# Fitting a nanobody to the RhaS helix-turn-helix domain

Target sequence: NLLLAWLEDHFADEVNWDAVADQFSLSLRTLHRQLKQQTGLTPQRYLNRLRLMKARHLLRHSEASVTDIAYRCGFSDSNHFSTLFRREFNWSPRDIRQG

Starting nanobody (VHH): QVQLQESGGGLVQPGGSLRLSCAASGFTISGRFMYWVRQAPEKGLEWVSTIISRYGSTYYKDSVKGRFTVSRDNAKNTLYLQMNSLKPEDAAQYYCAKEPSLEAWLVSPDLESLYRGQGTQVTVSS

Predicted complex (target, then binder):
């Protein structure tokens, strides 16, 4: 799937969903429907989940700060990152690091 | 279709250097976390380093920090590990690896679930 592959290649970039839809010759509505059908998620929720999974790995396998990891994975606000992370994994970023 | 092929291993003396290469095909490394992991005889798989290929961000196990440098060439779809000041404890089969699919990683997040190549042997002896 070219759209999903593109998101994997650009996971940390700022994403304009209208521009992505145009790039793939889709309406925004069709992009949303296709991603929901393929992944069960809205586009932004899918992107955030991808970012959160990558962040979890870095937390477990590096000494980088929570803030640095959040920004490297494409989040613009480390507090919002921590909220989404806890919602996704039931552990805070600090707690997942310690084990 | 997905393939990772490591090369560049060999025999070196303590303090020596080696440069490992990993040619990837069937996927592009640019959107992936790419890994070096290693396994010594009768030991478990050990994480060595991670690179976020698109952005060049790198992370290292403490015992190799300052001696090893991971890098990549996105145009050649190739990952590298420069190993300097090699020690006997660095001797191992070295594998490059990619993260599994998002769904697979959620289910089994340990190092054994990474997709690995065949590996290349690094031997350190006088």
């Amino acid at each position: 799937n070219l759209l999903l592959a593109w998101l994997e290649d650009h996971f940390a970039d700022e994403v304009n969903w209208d521009a992505v839809a145009d790039q793939f010759s889709l309406s925004l509505r069709t992009l949303h429907r296709q991603l929901k059908q393929q992944t069960g998620l809205t586009p932004q929720r899918y992107l955030n989940r991808l970012r959160l999974m990558k962040a979890r790995h870095l937390l477990r396998h590096s000494e980088a700060s929570v803030t640095d990891i959040a920004y490297r994975c494409g989040f613009s606000d480390s507090n919002h990152f921590s909220t989404l992370f806890r919602r996704e994994f039931n552990w805070s970023p600090r707690d997942i690091r310690q084990g | 279709q997905v393939q990772l092929q490591e090369s560049g291993g060999g025999l070196v003396q303590p303090g020596g250097s080696l440069r490992l290469s990993c040619a990837a095909s069937g996927f592009t490394i640019s959107g992936r976390f790419m890994y070096w992991v290693r396994q010594a005889p009768e030991k478990g798989l050990e994480w060595v380093s991670t690179i976020i290929s698109r952005y060049g961000s790198t992370y290292y196990k403490d015992s190799v920090k300052g001696r090893f440098t991971v890098s990549r060439d996105n145009a050649k779809n190739t990952l590298y590990l420069q190993m300097n000041s090699l020690k006997p404890e660095d001797a191992a089969q070295y594998y490059c690896a990619k993260e599994p699919s998002l769904e697979a990683w959620l289910v089994s997040p340990d190092l054994e679930s990474l997709y690995r190549g065949q590996g290349t042997q690094v031997t350190v002896s006088s």

The target is the AraC/XylS-type helix-turn-helix domain of RhaS, a transcriptional activator from Shigella flexneri serotype 5b. The site joins an acidic stretch, where E8, D9 and D13 flank F11, to a largely basic helical surface bearing K54, R56, H57, L58, R60 and H61. The target's S62 to A64 loop, D68 and R72 also contribute.

Every structure and effect on binding here is computed by a prediction model, and none is measured. Residues are numbered sequentially along each chain, without an antibody numbering scheme. Each variant is built on the best design so far, the incumbent. Initially this is the starting nanobody, which has no reliable placement on the target.

## The three binding loops

Problem: After W105Y in CDR3, does the binder attach to the target better than before?

Solution: No, it is predicted to attach less well. Tyrosine offers a smaller, more polar aromatic side chain, but neither version docks convincingly, so contacts cannot explain the loss.

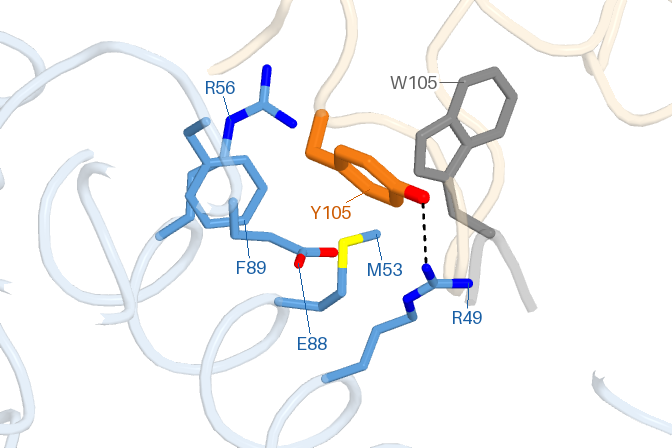
W105Y near target M53, R56 and F89, with the old binder laid onto the new pose, the old side chain gray, the new orange and target residues blue. Throughout, dashed lines are the polar contacts of just the one model drawn; the description keeps to bonds found in a majority of the models.

Problem: What is the call on F33D in CDR1: keep, cut, or indifferent?

Solution: Cut; predicted binding worsens. The placement remains uncertain, though exchanging a hydrophobic ring for a small carboxylate plausibly removes useful packing surface.

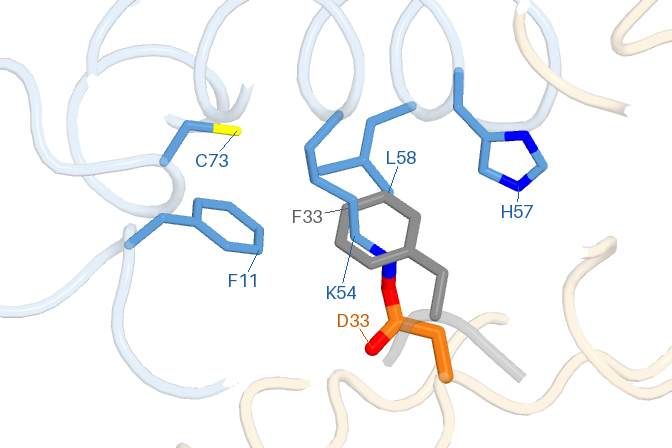
F33D among target F11, K54, H57 and L58.

Problem: Is the binder improved by S30H in CDR1?

Solution: It appears not; modelled binding probably worsens. An imidazole replaces a small hydroxyl group, and there is no trustworthy pose to show what either touches.

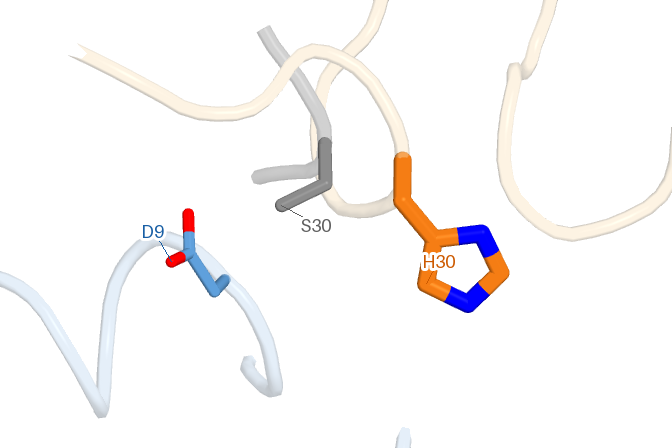
S30H beside target D9.

Problem: Does E99P in CDR3 give the binder a better hold?

Solution: No, the computed hold is weaker. Proline removes a charge and restricts the backbone, which may disturb the loop, but neither design has contacts reliable enough to interpret.

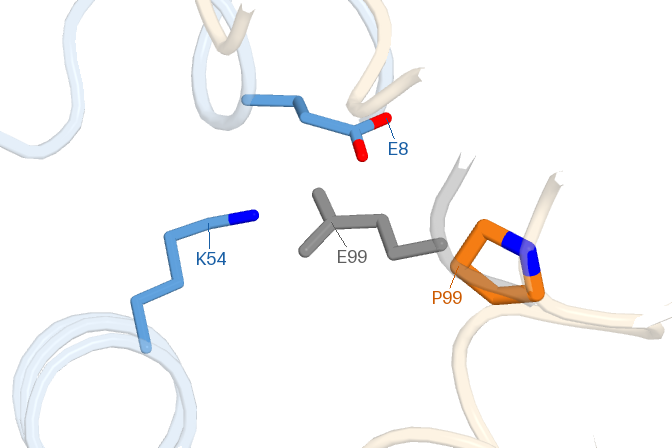
E99P with target E8 and K54.

Problem: Keep, cut, or indifferent: which fits R54G in CDR2?

Solution: Cut; binding is expected to weaken. A long cationic side chain disappears and the backbone gains freedom. Without a settled pose, the cause stays open, and the starting design remains the incumbent.

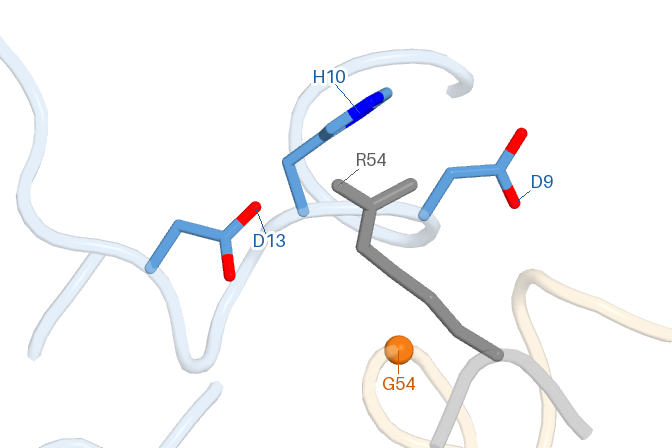
R54G near target D9, H10 and D13.

Problem: Does P109D in CDR3 improve the binder?

Solution: It appears so; predicted binding improves, and this variant becomes the incumbent. A credible pose now emerges, in which binder D109 forms salt bridges with target R56 and R60, lies against R60 and makes a backbone hydrogen bond to target H61. A carboxylate suits these neighbouring arginines, although release from proline's constraint may also help.

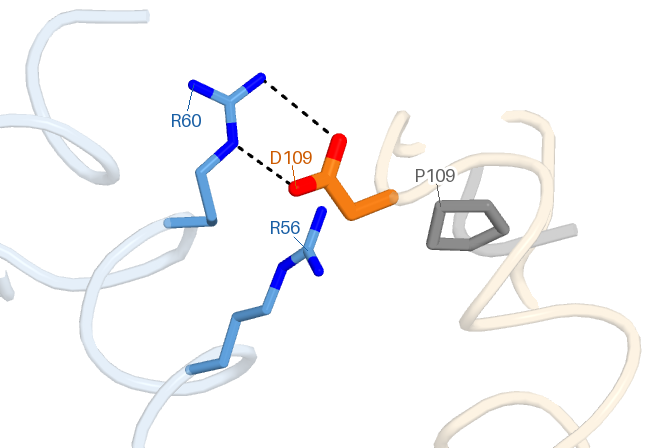
P109D with target R56 and R60.

## Around target F11, H57 and L58

Problem: With I52W in CDR2, does the binder attach more firmly?

Solution: No, it is predicted to attach far less well. Binder I52 rests against target F11, whereas the tryptophan variant cannot be placed with confidence. The indole may be too bulky for this spot.

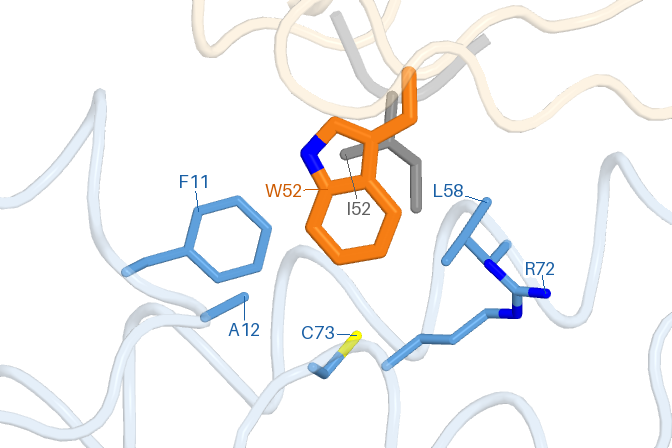
I52W among target F11, A12, L58 and R72.

Problem: Should Y59W in CDR2 be kept, cut, or treated as indifferent?

Solution: Keep it; modelled binding improves. Binder Y59 packs against target L58, S62 and A64 and hydrogen-bonds to D68. W59 preserves all of this and also reaches target R72. The likely advantage is a broader ring that can still donate a hydrogen bond.

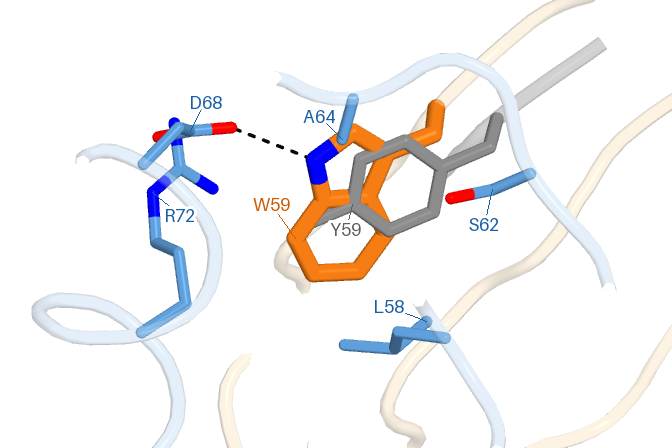
Y59W with target L58, S62, A64, D68 and R72.

Problem: Is Y35L in CDR1 an improvement?

Solution: It appears so; computed binding improves, and L35 is carried forward. Binder Y35 both hydrogen-bonds to and packs against target H57, while leucine retains only the packing. Binder P100 also loses touch with H57, and binder R32 approaches the like-charged target K54. These changes do not explain the gain, but they suggest that the hydrogen bond is dispensable.

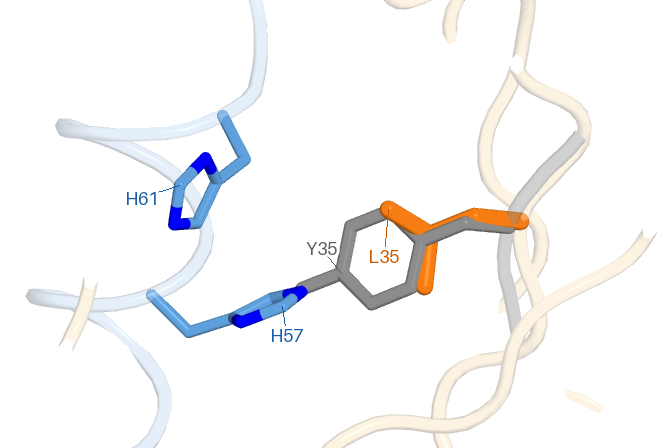
Y35L beside target H57 and H61.

## Target K54 and the acidic stretch

Problem: On this incumbent, does E99P make the binder attach better?

Solution: No, predicted attachment is far worse. Binder E99 lies against target K54 and forms a salt bridge with it, though it also sits near the negative target E8. With proline, the complex no longer has a dependable pose. Either the lost pairing or the backbone restriction could be responsible on this evidence alone.

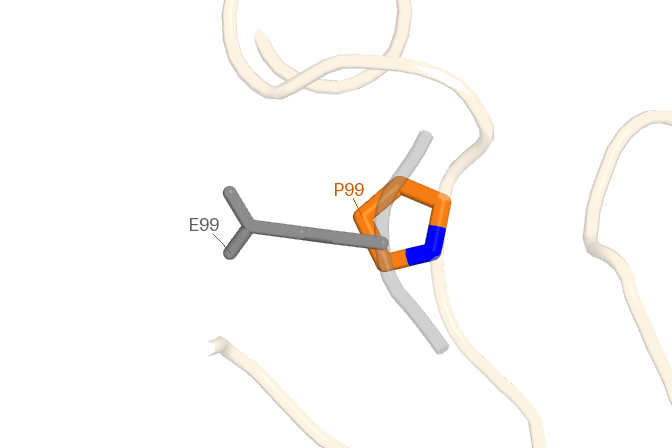
E99P with the old binder laid onto the new pose and no target residue near enough to draw.

Problem: What is the call on E99W at the same CDR3 position: keep, cut, or indifferent?

Solution: Keep; predicted binding improves. W99 gives up the salt bridge to target K54, removes the like-charge approach to target E8 and settles against target H57. Binder R32 trades its salt bridge with E8 for packing and moves clear of K54. Binder R54 gains a salt bridge to target D13, while binder W47 loses a hydrogen bond to the backbone of target H61.

Since tryptophan also lacks the charge, proline's poor showing more likely reflects its backbone constraint or its small packing surface.

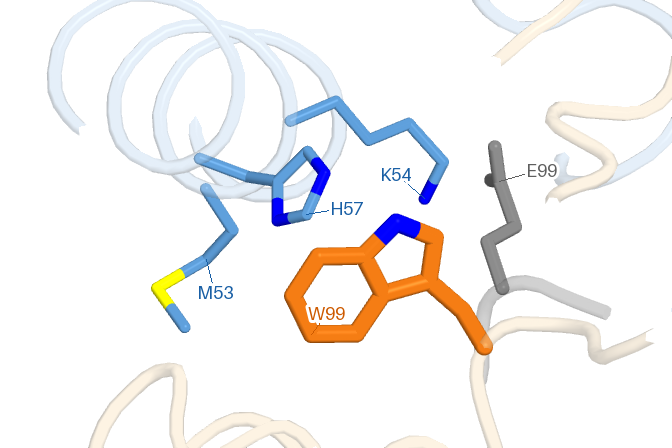
E99W near target M53, K54 and H57, with the old binder laid onto the new pose.

Problem: Is the binder improved by G31K in CDR1?

Solution: It appears not; modelled binding worsens sharply. Binder G31 only grazes target E8, D9 and F11, and with lysine the placement becomes unreliable. Despite the acidic neighbours, this position may lack room for a long side chain or depend on glycine's backbone freedom.

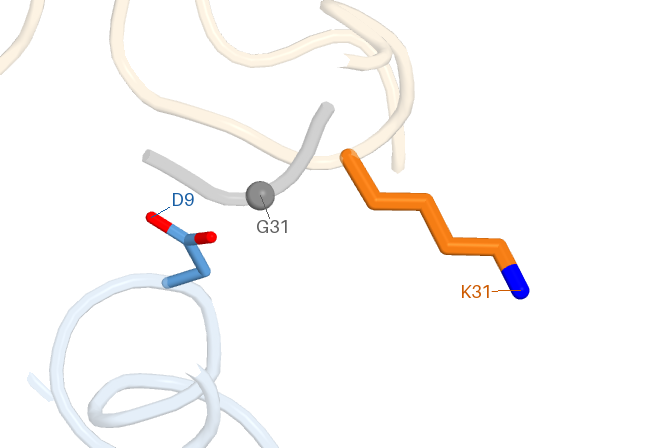
G31K beside target D9.

## CDR2 against target F11

Problem: Now that the incumbent carries L35, W59 and W99, does I52W help it attach?

Solution: No, it is again predicted to attach less well. This time a pose holds: W52 keeps isoleucine's contact with target F11 and adds target A12 and R72. Binder R32 reverts from packing to a salt bridge with target E8, and binder R54 and W105 gain contacts with target D9 and L50, respectively. The added contacts do not account for the decline, though accommodating the indole may strain the fit.

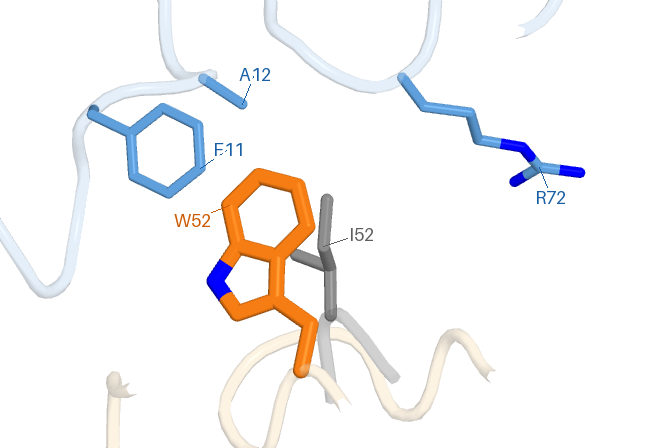
I52W with target F11, A12 and R72.

Problem: Keep, cut, or indifferent for the smaller aromatic mutation, I52F?

Solution: Cut; computed binding worsens. F52 touches target D9 as well as F11. Binder R54 also meets D9, binder Y55 hydrogen-bonds to its backbone, and the backbone of binder L106 bonds to target R56. However, binder R32 and F33 lose their packing against target E8 and L58, respectively, and R54 loses its salt bridge to target D13. Both aromatic replacements seem to rearrange neighbours that fit better around isoleucine.

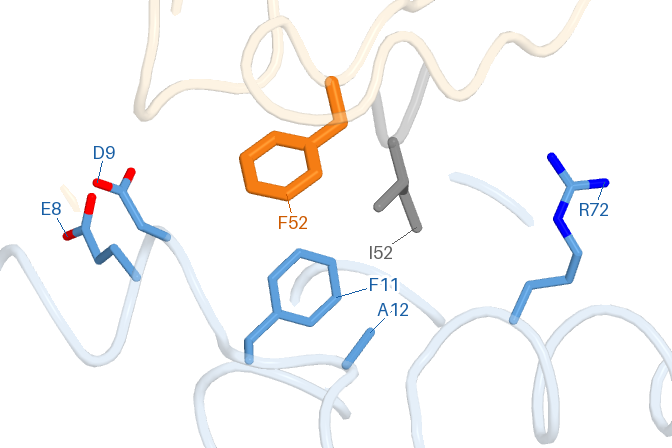
I52F among target E8, D9, F11, A12 and R72.

## The charged flanks of the site

Problem: Does D109Q in CDR3 improve the binder?

Solution: It appears not; predicted binding weakens. Glutamine packs against target M53 and R56 and hydrogen-bonds to R56, but forfeits aspartate's salt bridges to target R56 and R60. Binder L35 also parts from target H57. Since aspartate outperforms both proline and glutamine, its negative charge probably matters.

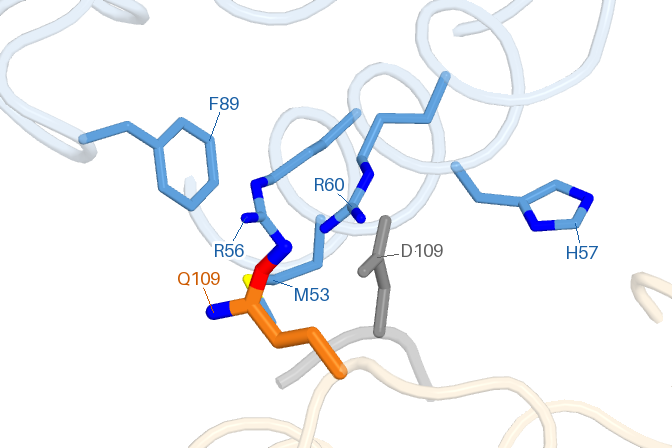
D109Q near target M53, R56, H57 and R60.

Problem: After Y55G in CDR2, does the binder attach better than before?

Solution: No, its modelled attachment is much poorer. Binder Y55 lies against target A12 and D13 and hydrogen-bonds to D13, whereas glycine makes no lasting contact. Binder R54 also loses its salt bridge to D13, and binder R32 and W59 stop packing against target E8 and S62, respectively. A new salt bridge from binder D110 to target R60 does not compensate. The tyrosine may therefore steady the wider interface.

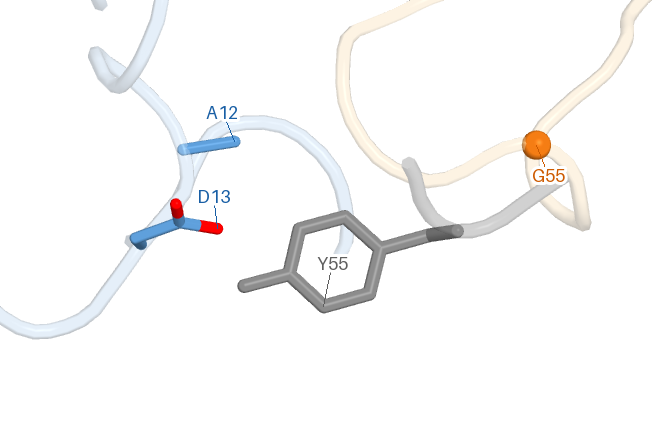
Y55G beside target A12 and D13.

Problem: What is the verdict on R54L in CDR2: keep, cut, or indifferent?

Solution: Cut; binding is expected to fall steeply. Binder R54 hydrogen-bonds to the backbone of target D9, rests against target H10 and pairs with the charge of target D13. Leucine cannot supply those polar interactions, and the variant has no convincing pose. Together with R54G, this suggests that the acidic stretch favors arginine's reach and charge.

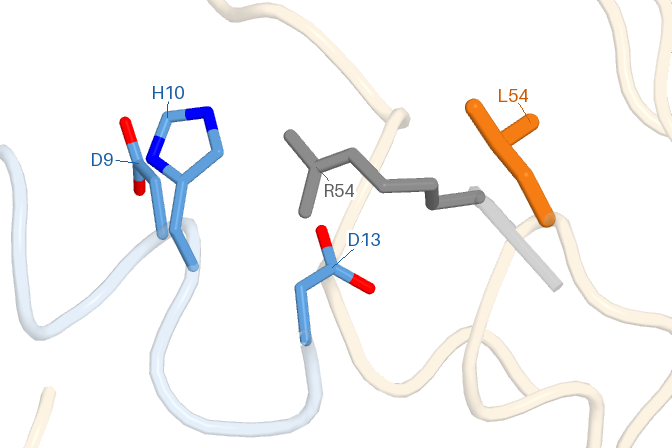
R54L near target D9, H10 and D13.

Problem: Is the binder improved by G31N in CDR1?

Solution: It appears not; computed binding worsens. Where glycine only brushes the surface, asparagine packs against target D9 and hydrogen-bonds to it. Binder I52, S57 and W59 gain contacts with target L58, R72 and A64, respectively. Yet binder F33 loses target F11 and L58, and binder R32 stops packing against target E8. As with lysine, replacing glycine may shift CDR1, here at the expense of hydrophobic packing.

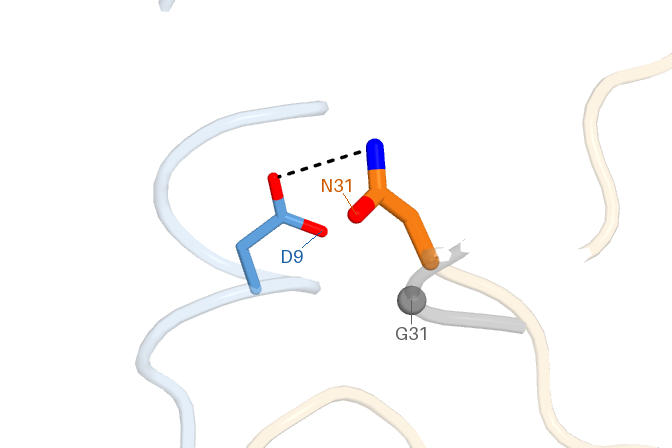
G31N beside target D9, with the old binder laid onto the new pose.

## The whole interface

The best design carries Y35L, Y59W, E99W and P109D. Its predicted binding is far better than that of the start, and its interface is modelled with moderate confidence.

Final sequence: QVQLQESGGGLVQPGGSLRLSCAASGFTISGRFMLWVRQAPEKGLEWVSTIISRYGSTWYKDSVKGRFTVSRDNAKNTLYLQMNSLKPEDAAQYYCAKWPSLEAWLVSDDLESLYRGQGTQVTVSS

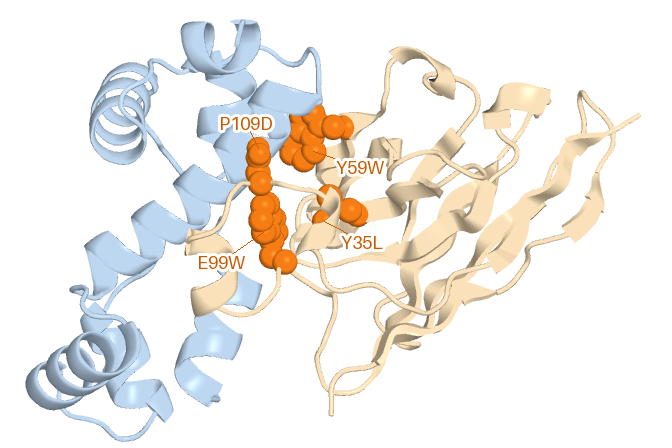
The final complex, with the target pale blue, the binder pale orange and the side chains that differ from the start as orange spheres.

The predictions favor a hydrophobic centre flanked by complementary charges. In the centre, binder F33 spans target F11, K54, H57 and L58, while a compact I52 on the binder meets F11. Leucine at binder position 35 and tryptophan at 99 suit target H57, and tryptophan at 59 covers target L58, S62 and R72. The binder's framework W47 adds packing against target H57, H61 and S62, though no variant tests it.

On the flanks, the predictions favor an acid at binder position 109 for target R56 and R60, with arginine at 54 and tyrosine at 55 to engage the region around target D13. They disfavor removing those groups, or giving the binder an aromatic ring at 52, proline at 99, aspartate at 33, tyrosine at 105 or, less certainly, histidine at 30. At binder position 31 they prefer glycine to both lysine and asparagine, even though asparagine adds a hydrogen bond.